# Side-chain swaps in a minibinder against a MarR family regulator

The target was a MarR family transcriptional regulator from Lactobacillaceae.

Target sequence: MLIGRLVKQANNAMNQEMNAFAQQYGLTGTQMSIIDFLTHFPGNSCDQHQIENEFGIKRSTTTVLLQRMAKKNLIERYPSPEDRRQKIVTLTAEGQKLSSDVSAYITQYEEKLKADFSEQDISKIKRFLSTMIKEK

Starting binder sequence: GLSPKEQAGKEAMLEMIFQARKANAKPVRALANLVWENPEDDPIYEAFKKQWKIFHKTSIALNEADALVKAL

Here is the predicted structure of the unmutated complex.
């Protein structure tokens, strides 16, 4: 089995589980991941292009996805006073309440991934995946 | 763990922070839109941008307060 095929299949399986979890909130796995991503920024707020880059999603698709989240009052999206070319995306107070459930799910999923592996094994796996991400 | 009285106090503080964040979000959004509508060389533009920054920093502080209370 080629390592590249395994990585692709593992990603598909992870996305399927995230989508199943997200469905109880009427969201996609990507939308739930955006909620978690926002919590790692000061003010739970970032530029829209940072979301596009993190998730590898075209601007037009990202805009539609964020507009749907805004209709559910999970985020707000408004022009950046510091860069007129950008929109700021901010987690609402309502979205932040949801982020605790998302963080708990991600922690539980991470614990499941590690369950049968030593810390030394996990360290090697992280190094391998990080090498792939760095454009090699 | 927290006693029932302490837990009720923690939840009350979290609710107050939630309401503060909700109230603060309105001026953040409104001021950002006002800055967008005004040219850079208009003095009111700089005033709106300064006000937006104050409410944006307040959002950061409220997030920090929320995290500290949750850790209790």
């Amino acid at each position: 089995m080629l390592i590249g095929r395994l990585v692709k299949q593992a990603n598909n399986a992870m996305n399927q589980e995230m989508n199943a979890f997200a469905q109880q909130y009427g969201l996609t796995g990507t939308q739930m991941s955006i909620i978690d991503f926002l919590t790692h920024f000061p003010g739970n707020s970032c530029d829209q292009h940072q979301i596009e880059n993190e998730f590898g999603i075209k601007r037009s698709t990202t805009t539609v996805l964020l507009q749907r989240m805004a209709k559910k009052n999970l985020i707000e999206r408004y022009p950046s006073p510091e860069d007129r070319r950008q929109k700021i995306v901010t987690l609402t107070a309502e979205g932040q309440k949801l982020s605790s459930d998302v963080s708990a799910y991600i922690t539980q999923y991470e614990e499941k991934l590690k369950a049968d592996f030593s810390e030394q094994d996990i360290s090697k796996i992280k190094r391998f995946l990080s090498t792939m991400i760095k454009e090699k | 763990g927290l006693s029932p009285k302490e837990q009720a106090g923690k939840e009350a503080m979290l609710e107050m922070i939630f309401q503060a964040r909700k109230a603060n979000a309105k001026p953040v959004r409104a001021l950002a839109n006002l800055v967008w509508e005004n040219p850079e060389d208009d003095p009111i533009y700089e005033a709106f941008k300064k006000q937006w920054k104050i409410f944006h920093k307040t959002s950061i502080a409220l997030n920090e307060a929320d995290a500290l209370v949750k850790a209790l």

All structures and changes in binding described here were computed, and none was checked by experiment.

## 1. Val35→Trp

The swap Val35→Trp, in helix 1 of the binder, was predicted to be harmful, so the starting design remained the baseline. Valine had rested against the target's Pro81, whereas the variant could not be placed reliably on the target. The indole was probably too bulky for this site.

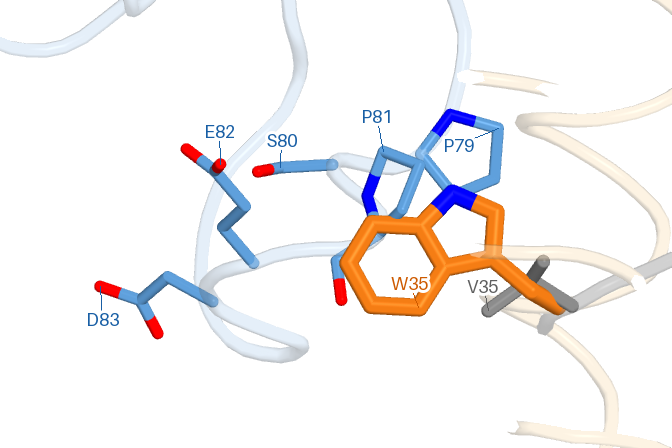
Val35→Trp laid onto the earlier pose near target residues Pro79 to Asp83, with the old side chain gray, the new one orange and the target's residues blue. The close-ups each come from a single predicted structure, whose polar contacts are dashed; the text follows the consensus of the predictions, so the two can differ.

## 2. Val35→Phe

Val35→Phe was also predicted to be harmful and was discarded. No dependable bound arrangement emerged to replace valine's contact with target Pro81. Aromatic rings often stack well on proline, so the two results suggested a shortage of room.

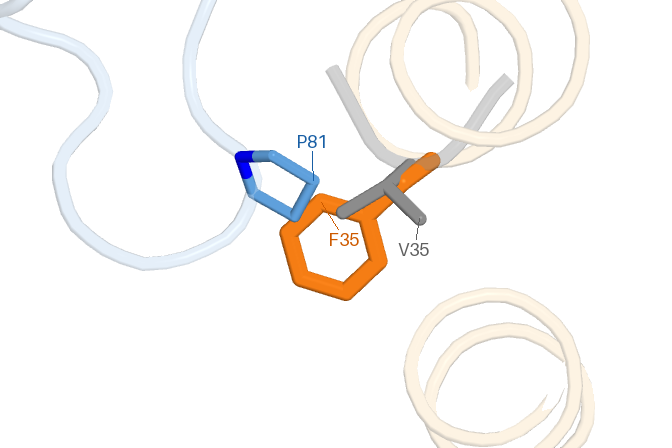
Val35→Phe beside the target's Pro81.

## 3. Trp36→Tyr

Predicted to be helpful, Trp36→Tyr in helix 1 entered the baseline. Tryptophan had lain against target Pro79 and Arg84. Tyrosine kept the Pro79 contact and the backbone hydrogen bond to Arg84, but gave up the packing against that arginine. The smaller ring may have fitted more easily, although no added contact explained the gain.

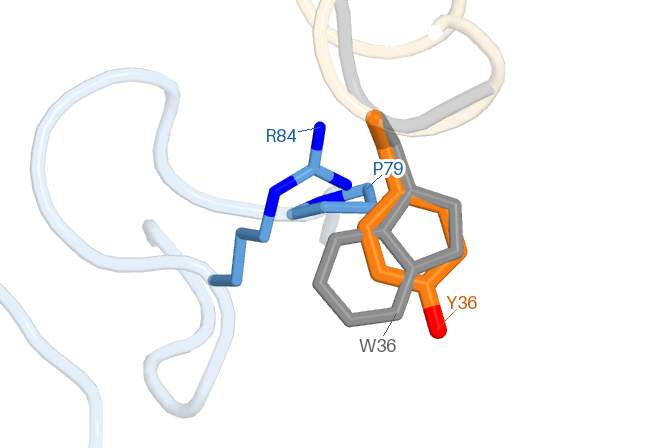
Trp36→Tyr with target Pro79 and Arg84.

## 4. Ile60→Tyr

In helix 2, Ile60→Tyr was predicted to be very harmful, and isoleucine stayed. It had made a nonpolar contact with target Pro42, while the variant had no trustworthy placement. This target loop may have been unable to accommodate a long, rigid ring with a polar tip.

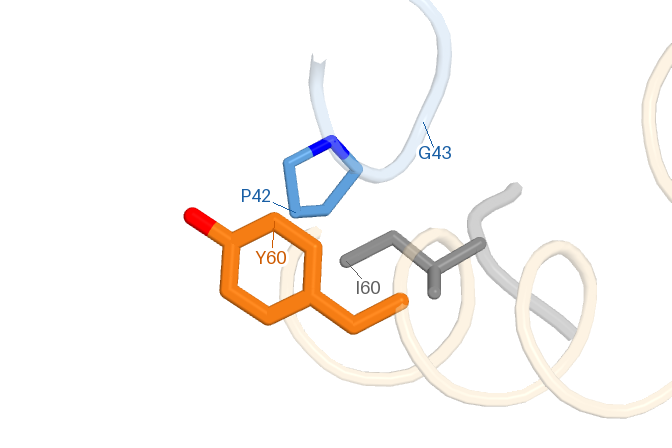
Ile60→Tyr near target Pro42 and Gly43.

## 5. His56→Ser

His56→Ser was predicted to be harmless but brought no benefit, leaving the baseline unchanged. The helix 2 histidine had only grazed target Ser45, and serine found no lasting partner. Binder Val28 also lost its contact with target Tyr78, so neither contact appeared essential at this stage.

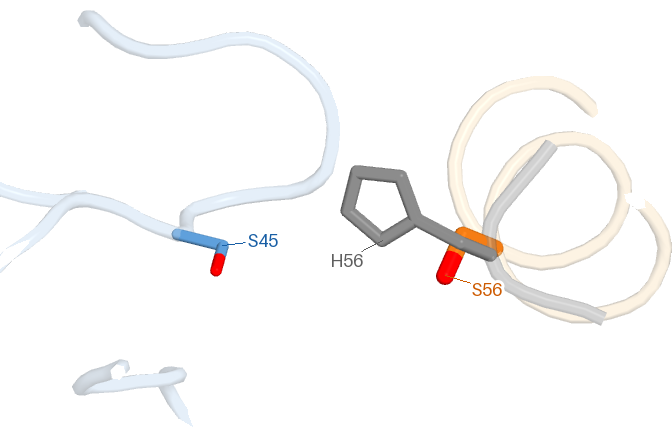
His56→Ser beside the target's Ser45.

## 6. Ala32→Glu

The prediction for Ala32→Glu in helix 1 was strongly harmful, and the swap was dropped. Alanine's methyl group had nestled against target Tyr78 and Pro81; with glutamate, the binding mode became uncertain. A longer, charged side chain plausibly crowded this patch and was costly to strip of water.

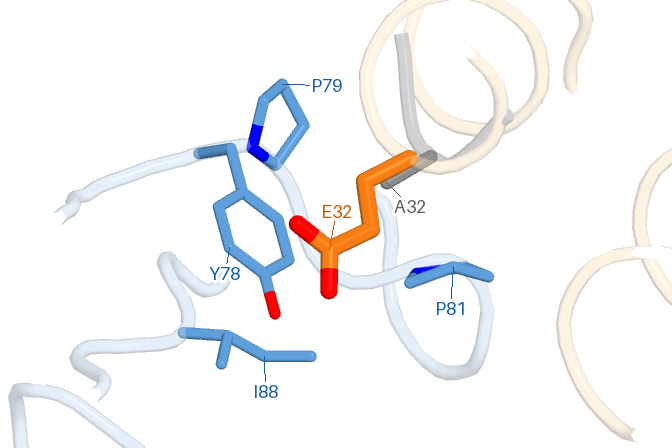
Ala32→Glu laid onto the earlier pose, with target Tyr78, Pro79, Pro81 and Ile88.

## 7. Lys53→Ser

Lys53→Ser, in helix 2, was predicted to be neutral and was not retained. Lysine had brushed target Glu82, whereas serine made no stable contact; elsewhere, binder Ile60 gained one with target Gly43. Despite their opposite charges, the lysine and glutamate apparently contributed little as a pair.

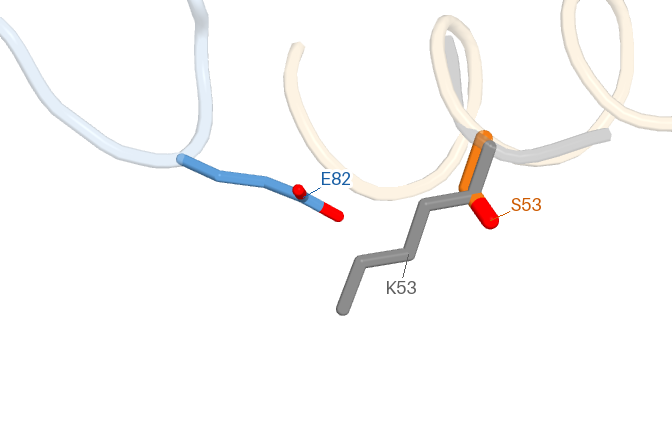
Lys53→Ser near the target's Glu82.

## 8. Tyr36→Ile

The baseline kept its tyrosine after Tyr36→Ile was predicted to be harmful. That residue had leaned on target Pro79 and bonded through its backbone to target Arg84, but the variant yielded no reliable complex. Hydrophobicity alone seemed insufficient, perhaps because a branched chain covers proline less well than a flat ring.

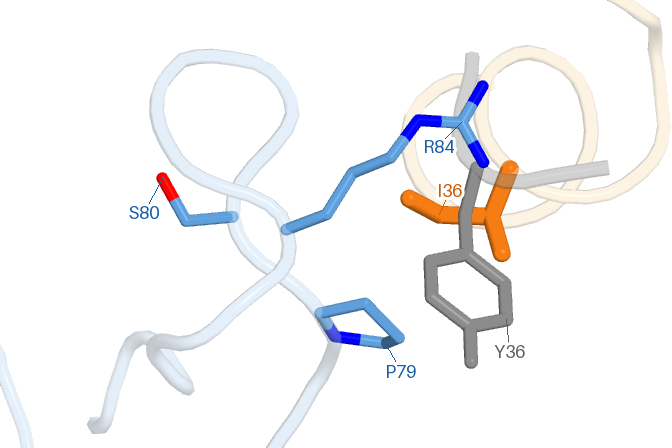
Tyr36→Ile with target Pro79, Ser80 and Arg84.

## 9. Ala32→Val

Ala32→Val was predicted to be very harmful and was set aside. Alanine's fit against target Tyr78 and Pro81 gave way to an unresolved placement. Since valine is uncharged, size offered a common explanation for this result and that of glutamate.

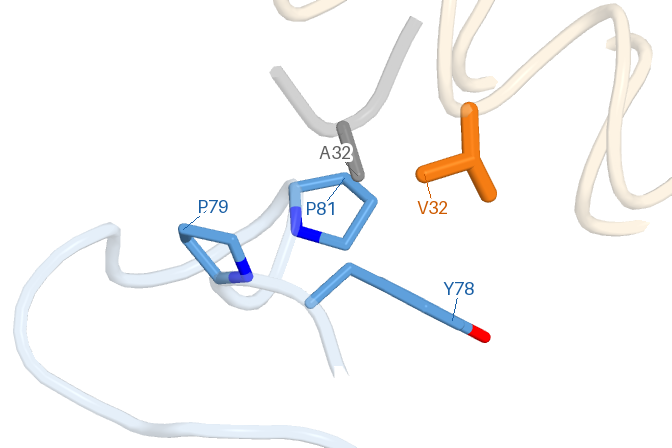
Ala32→Val beside target Tyr78, Pro79 and Pro81.

## 10. Glu40→Arg

The charge reversal Glu40→Arg, in the loop between the binder's helices, was predicted to be harmless, though without a gain to carry forward. Glutamate had lain against target Arg84 and formed a salt bridge with it, while arginine made only glancing contact. The bridge thus seemed dispensable, as ion pairs exposed to water often are.

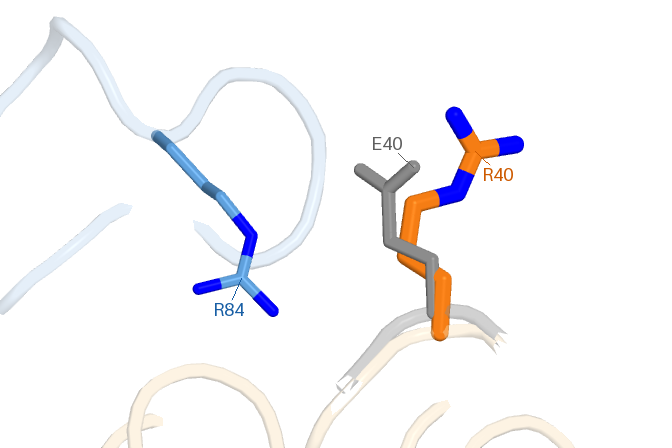
Glu40→Arg next to the target's Arg84.

## 11. Ala32→Ser

Ala32→Ser was predicted to be harmful, if less so than the earlier swaps there, and alanine again remained. The variant could not be positioned with confidence. Even a hydroxyl probably added unwelcome bulk and polarity where the methyl group had met target Tyr78 and Pro81.

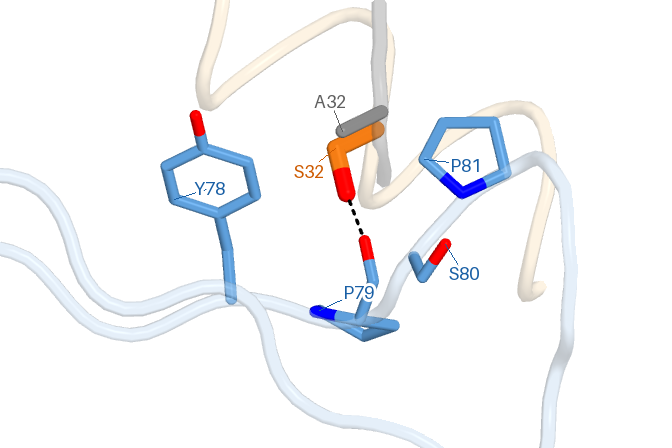
Ala32→Ser with target residues Tyr78 to Pro81.

## 12. Phe18→Gln

Phe18→Gln in helix 1 was predicted to be harmful and was not adopted. The ring had lain across Ala93 and Lys97 on a target helix, and without it the modelled complex was uncertain. A flexible amide was presumably a poor cover for alanine's methyl group and the hydrocarbon stem of lysine.

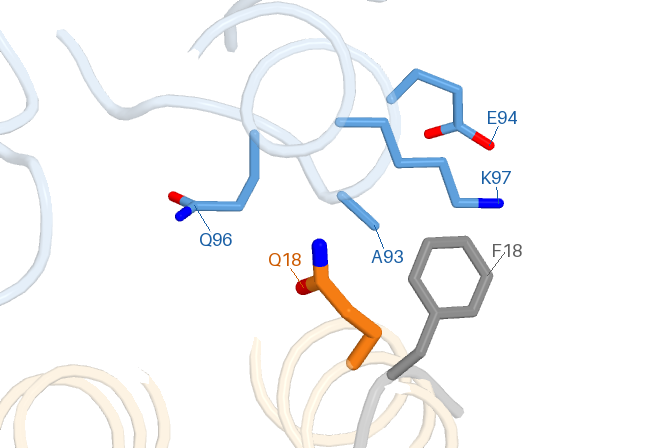
Phe18→Gln facing target Ala93, Glu94, Gln96 and Lys97.

## 13. Phe48→Tyr + Asp66→Glu

Together, Phe48→Tyr + Asp66→Glu in helix 2 were predicted to be helpful, and both joined the baseline. Aspartate had scarcely reached target Gln96, whereas glutamate, one methylene longer, hydrogen-bonded to it. Binder Arg21 lost its own bond to Gln96, and binder Lys70 gained one to target Ser100. Neither ring at position 48 held a lasting target contact at this step. Greater reach at position 66 was a plausible cause, but the swaps were never tried separately.

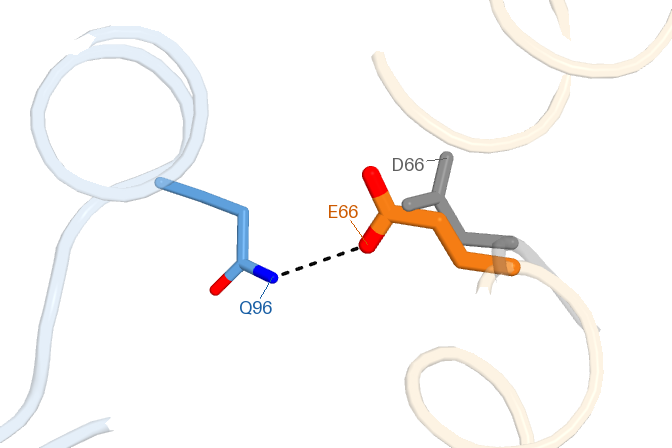
Asp66→Glu beside the target's Gln96.

## 14. Lys22→Val

A harmful effect was predicted for Lys22→Val in helix 1, so lysine was kept. It had rested on target Ala93 and formed a salt bridge with target Glu94. Valine lost the bridge and only skimmed Ala93, suggesting that length, positive charge or both mattered here.

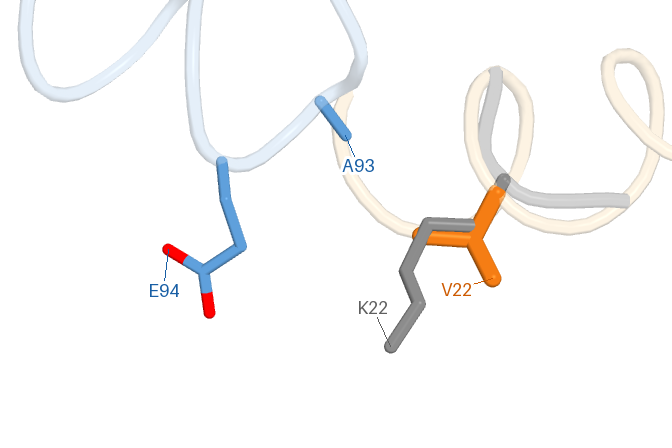
Lys22→Val with target Ala93 and Glu94.

## 15. Tyr36→Thr

Tyr36→Thr was predicted to be harmful and went no further. Threonine still met target Pro79, but the backbone hydrogen bond to target Arg84 disappeared, as did the packing of binder Arg29 against target Glu76. Alongside the isoleucine result, this pointed to a preference for an aromatic ring over a β-branched side chain.

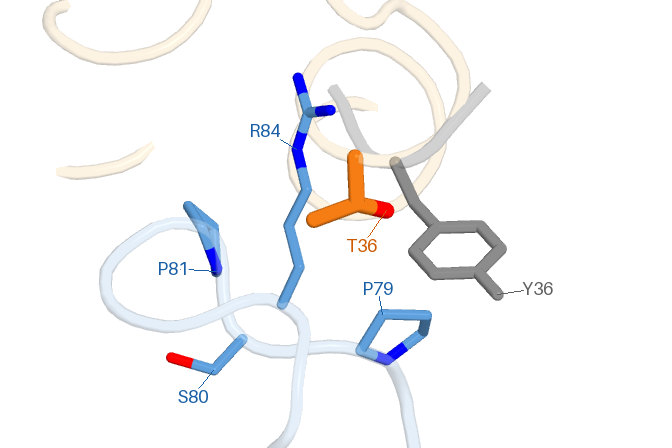
Tyr36→Thr near target Pro79, Ser80, Pro81 and Arg84.

## 16. Val28→Leu

Val28→Leu in helix 1 was predicted to be helpful and was carried forward. Valine had sat against target Tyr78, yet leucine touched it only lightly, and binder Lys49 lost its contact with target Pro81. The contacts therefore did not explain the improvement; leucine's greater tendency to form helices may have contributed.

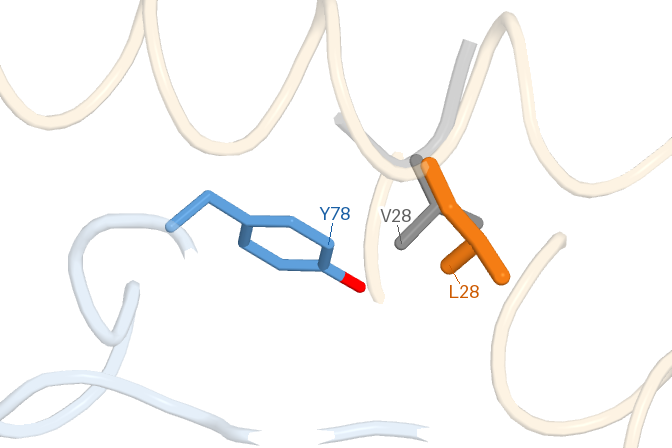
Val28→Leu beside the target's Tyr78.

## 17. Pro43→Glu

Pro43→Glu was predicted to be very helpful and became part of the baseline. Neither residue, near the start of helix 2, made steady contact with the target, but the interface shifted. Binder Leu28 settled against target Tyr78, binder Val35 moved from target Pro81 to Pro79, and binder Tyr36 gained a hydrogen bond to the backbone of target Arg77. Binder Arg29 and Ala32 parted from target Tyr78 and Pro81, respectively. The benefit was presumably indirect, perhaps because removing proline's backbone constraint let the helices seat differently.

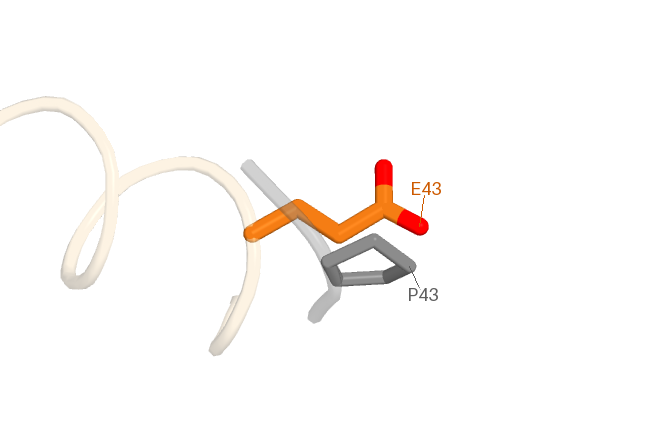
Pro43→Glu with the old binder laid onto the new pose and no target residue close enough to be drawn.

## The resulting design and the target's preferences

The best design combined Val28→Leu + Trp36→Tyr + Pro43→Glu + Phe48→Tyr + Asp66→Glu. It was predicted to bind far better than the starting design, and its interface was modelled with confidence.

Final binder sequence: GLSPKEQAGKEAMLEMIFQARKANAKPLRALANLVYENPEDDEIYEAYKKQWKIFHKTSIALNEAEALVKAL

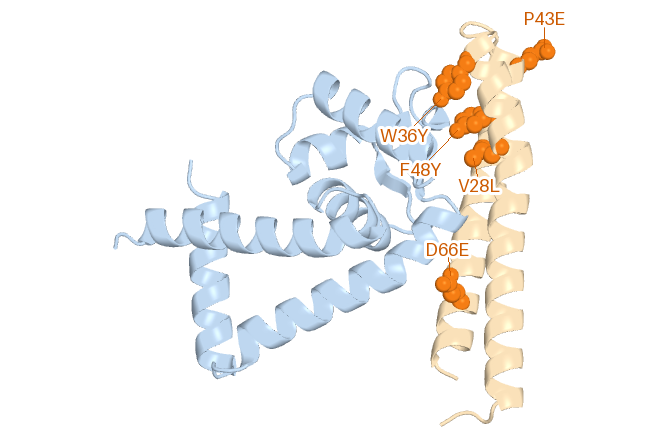
The whole final complex, with the target pale blue, the binder pale orange and the side chains that differ from the start as orange spheres.

Along the target's Tyr78 to Pro81 stretch, the predictions favored closely sized, largely nonpolar binder side chains: leucine at 28, alanine at 32, valine at 35 and tyrosine at 36. In the final model, binder Tyr45 and Tyr48 also hydrogen-bonded to the backbone of the target's Pro79 to Arg84 loop. Binder Trp52 covered target Pro81 and Ile88, while binder Arg29 and Asp42 formed salt bridges with target Glu76 and Arg84, respectively. None of these supporting residues was swapped alone.

Against the target helix bearing Ala93 and Glu94, the predictions favored a nonpolar ring at binder position 18 and a long, positive side chain at 22. In binder helix 2, they favored isoleucine at 60 beside target Pro42, Tyr48 and Glu66 as a pair, and glutamate over proline at 43, although neither glutamate held a steady target contact in the final model.

The predictions weighed against anything larger or more polar than alanine at binder position 32, aromatic bulk at 35 or 60, β-branched residues at 36, glutamine at 18 and valine at 22. Positions 40, 53 and 56 each tolerated the one swap tried there.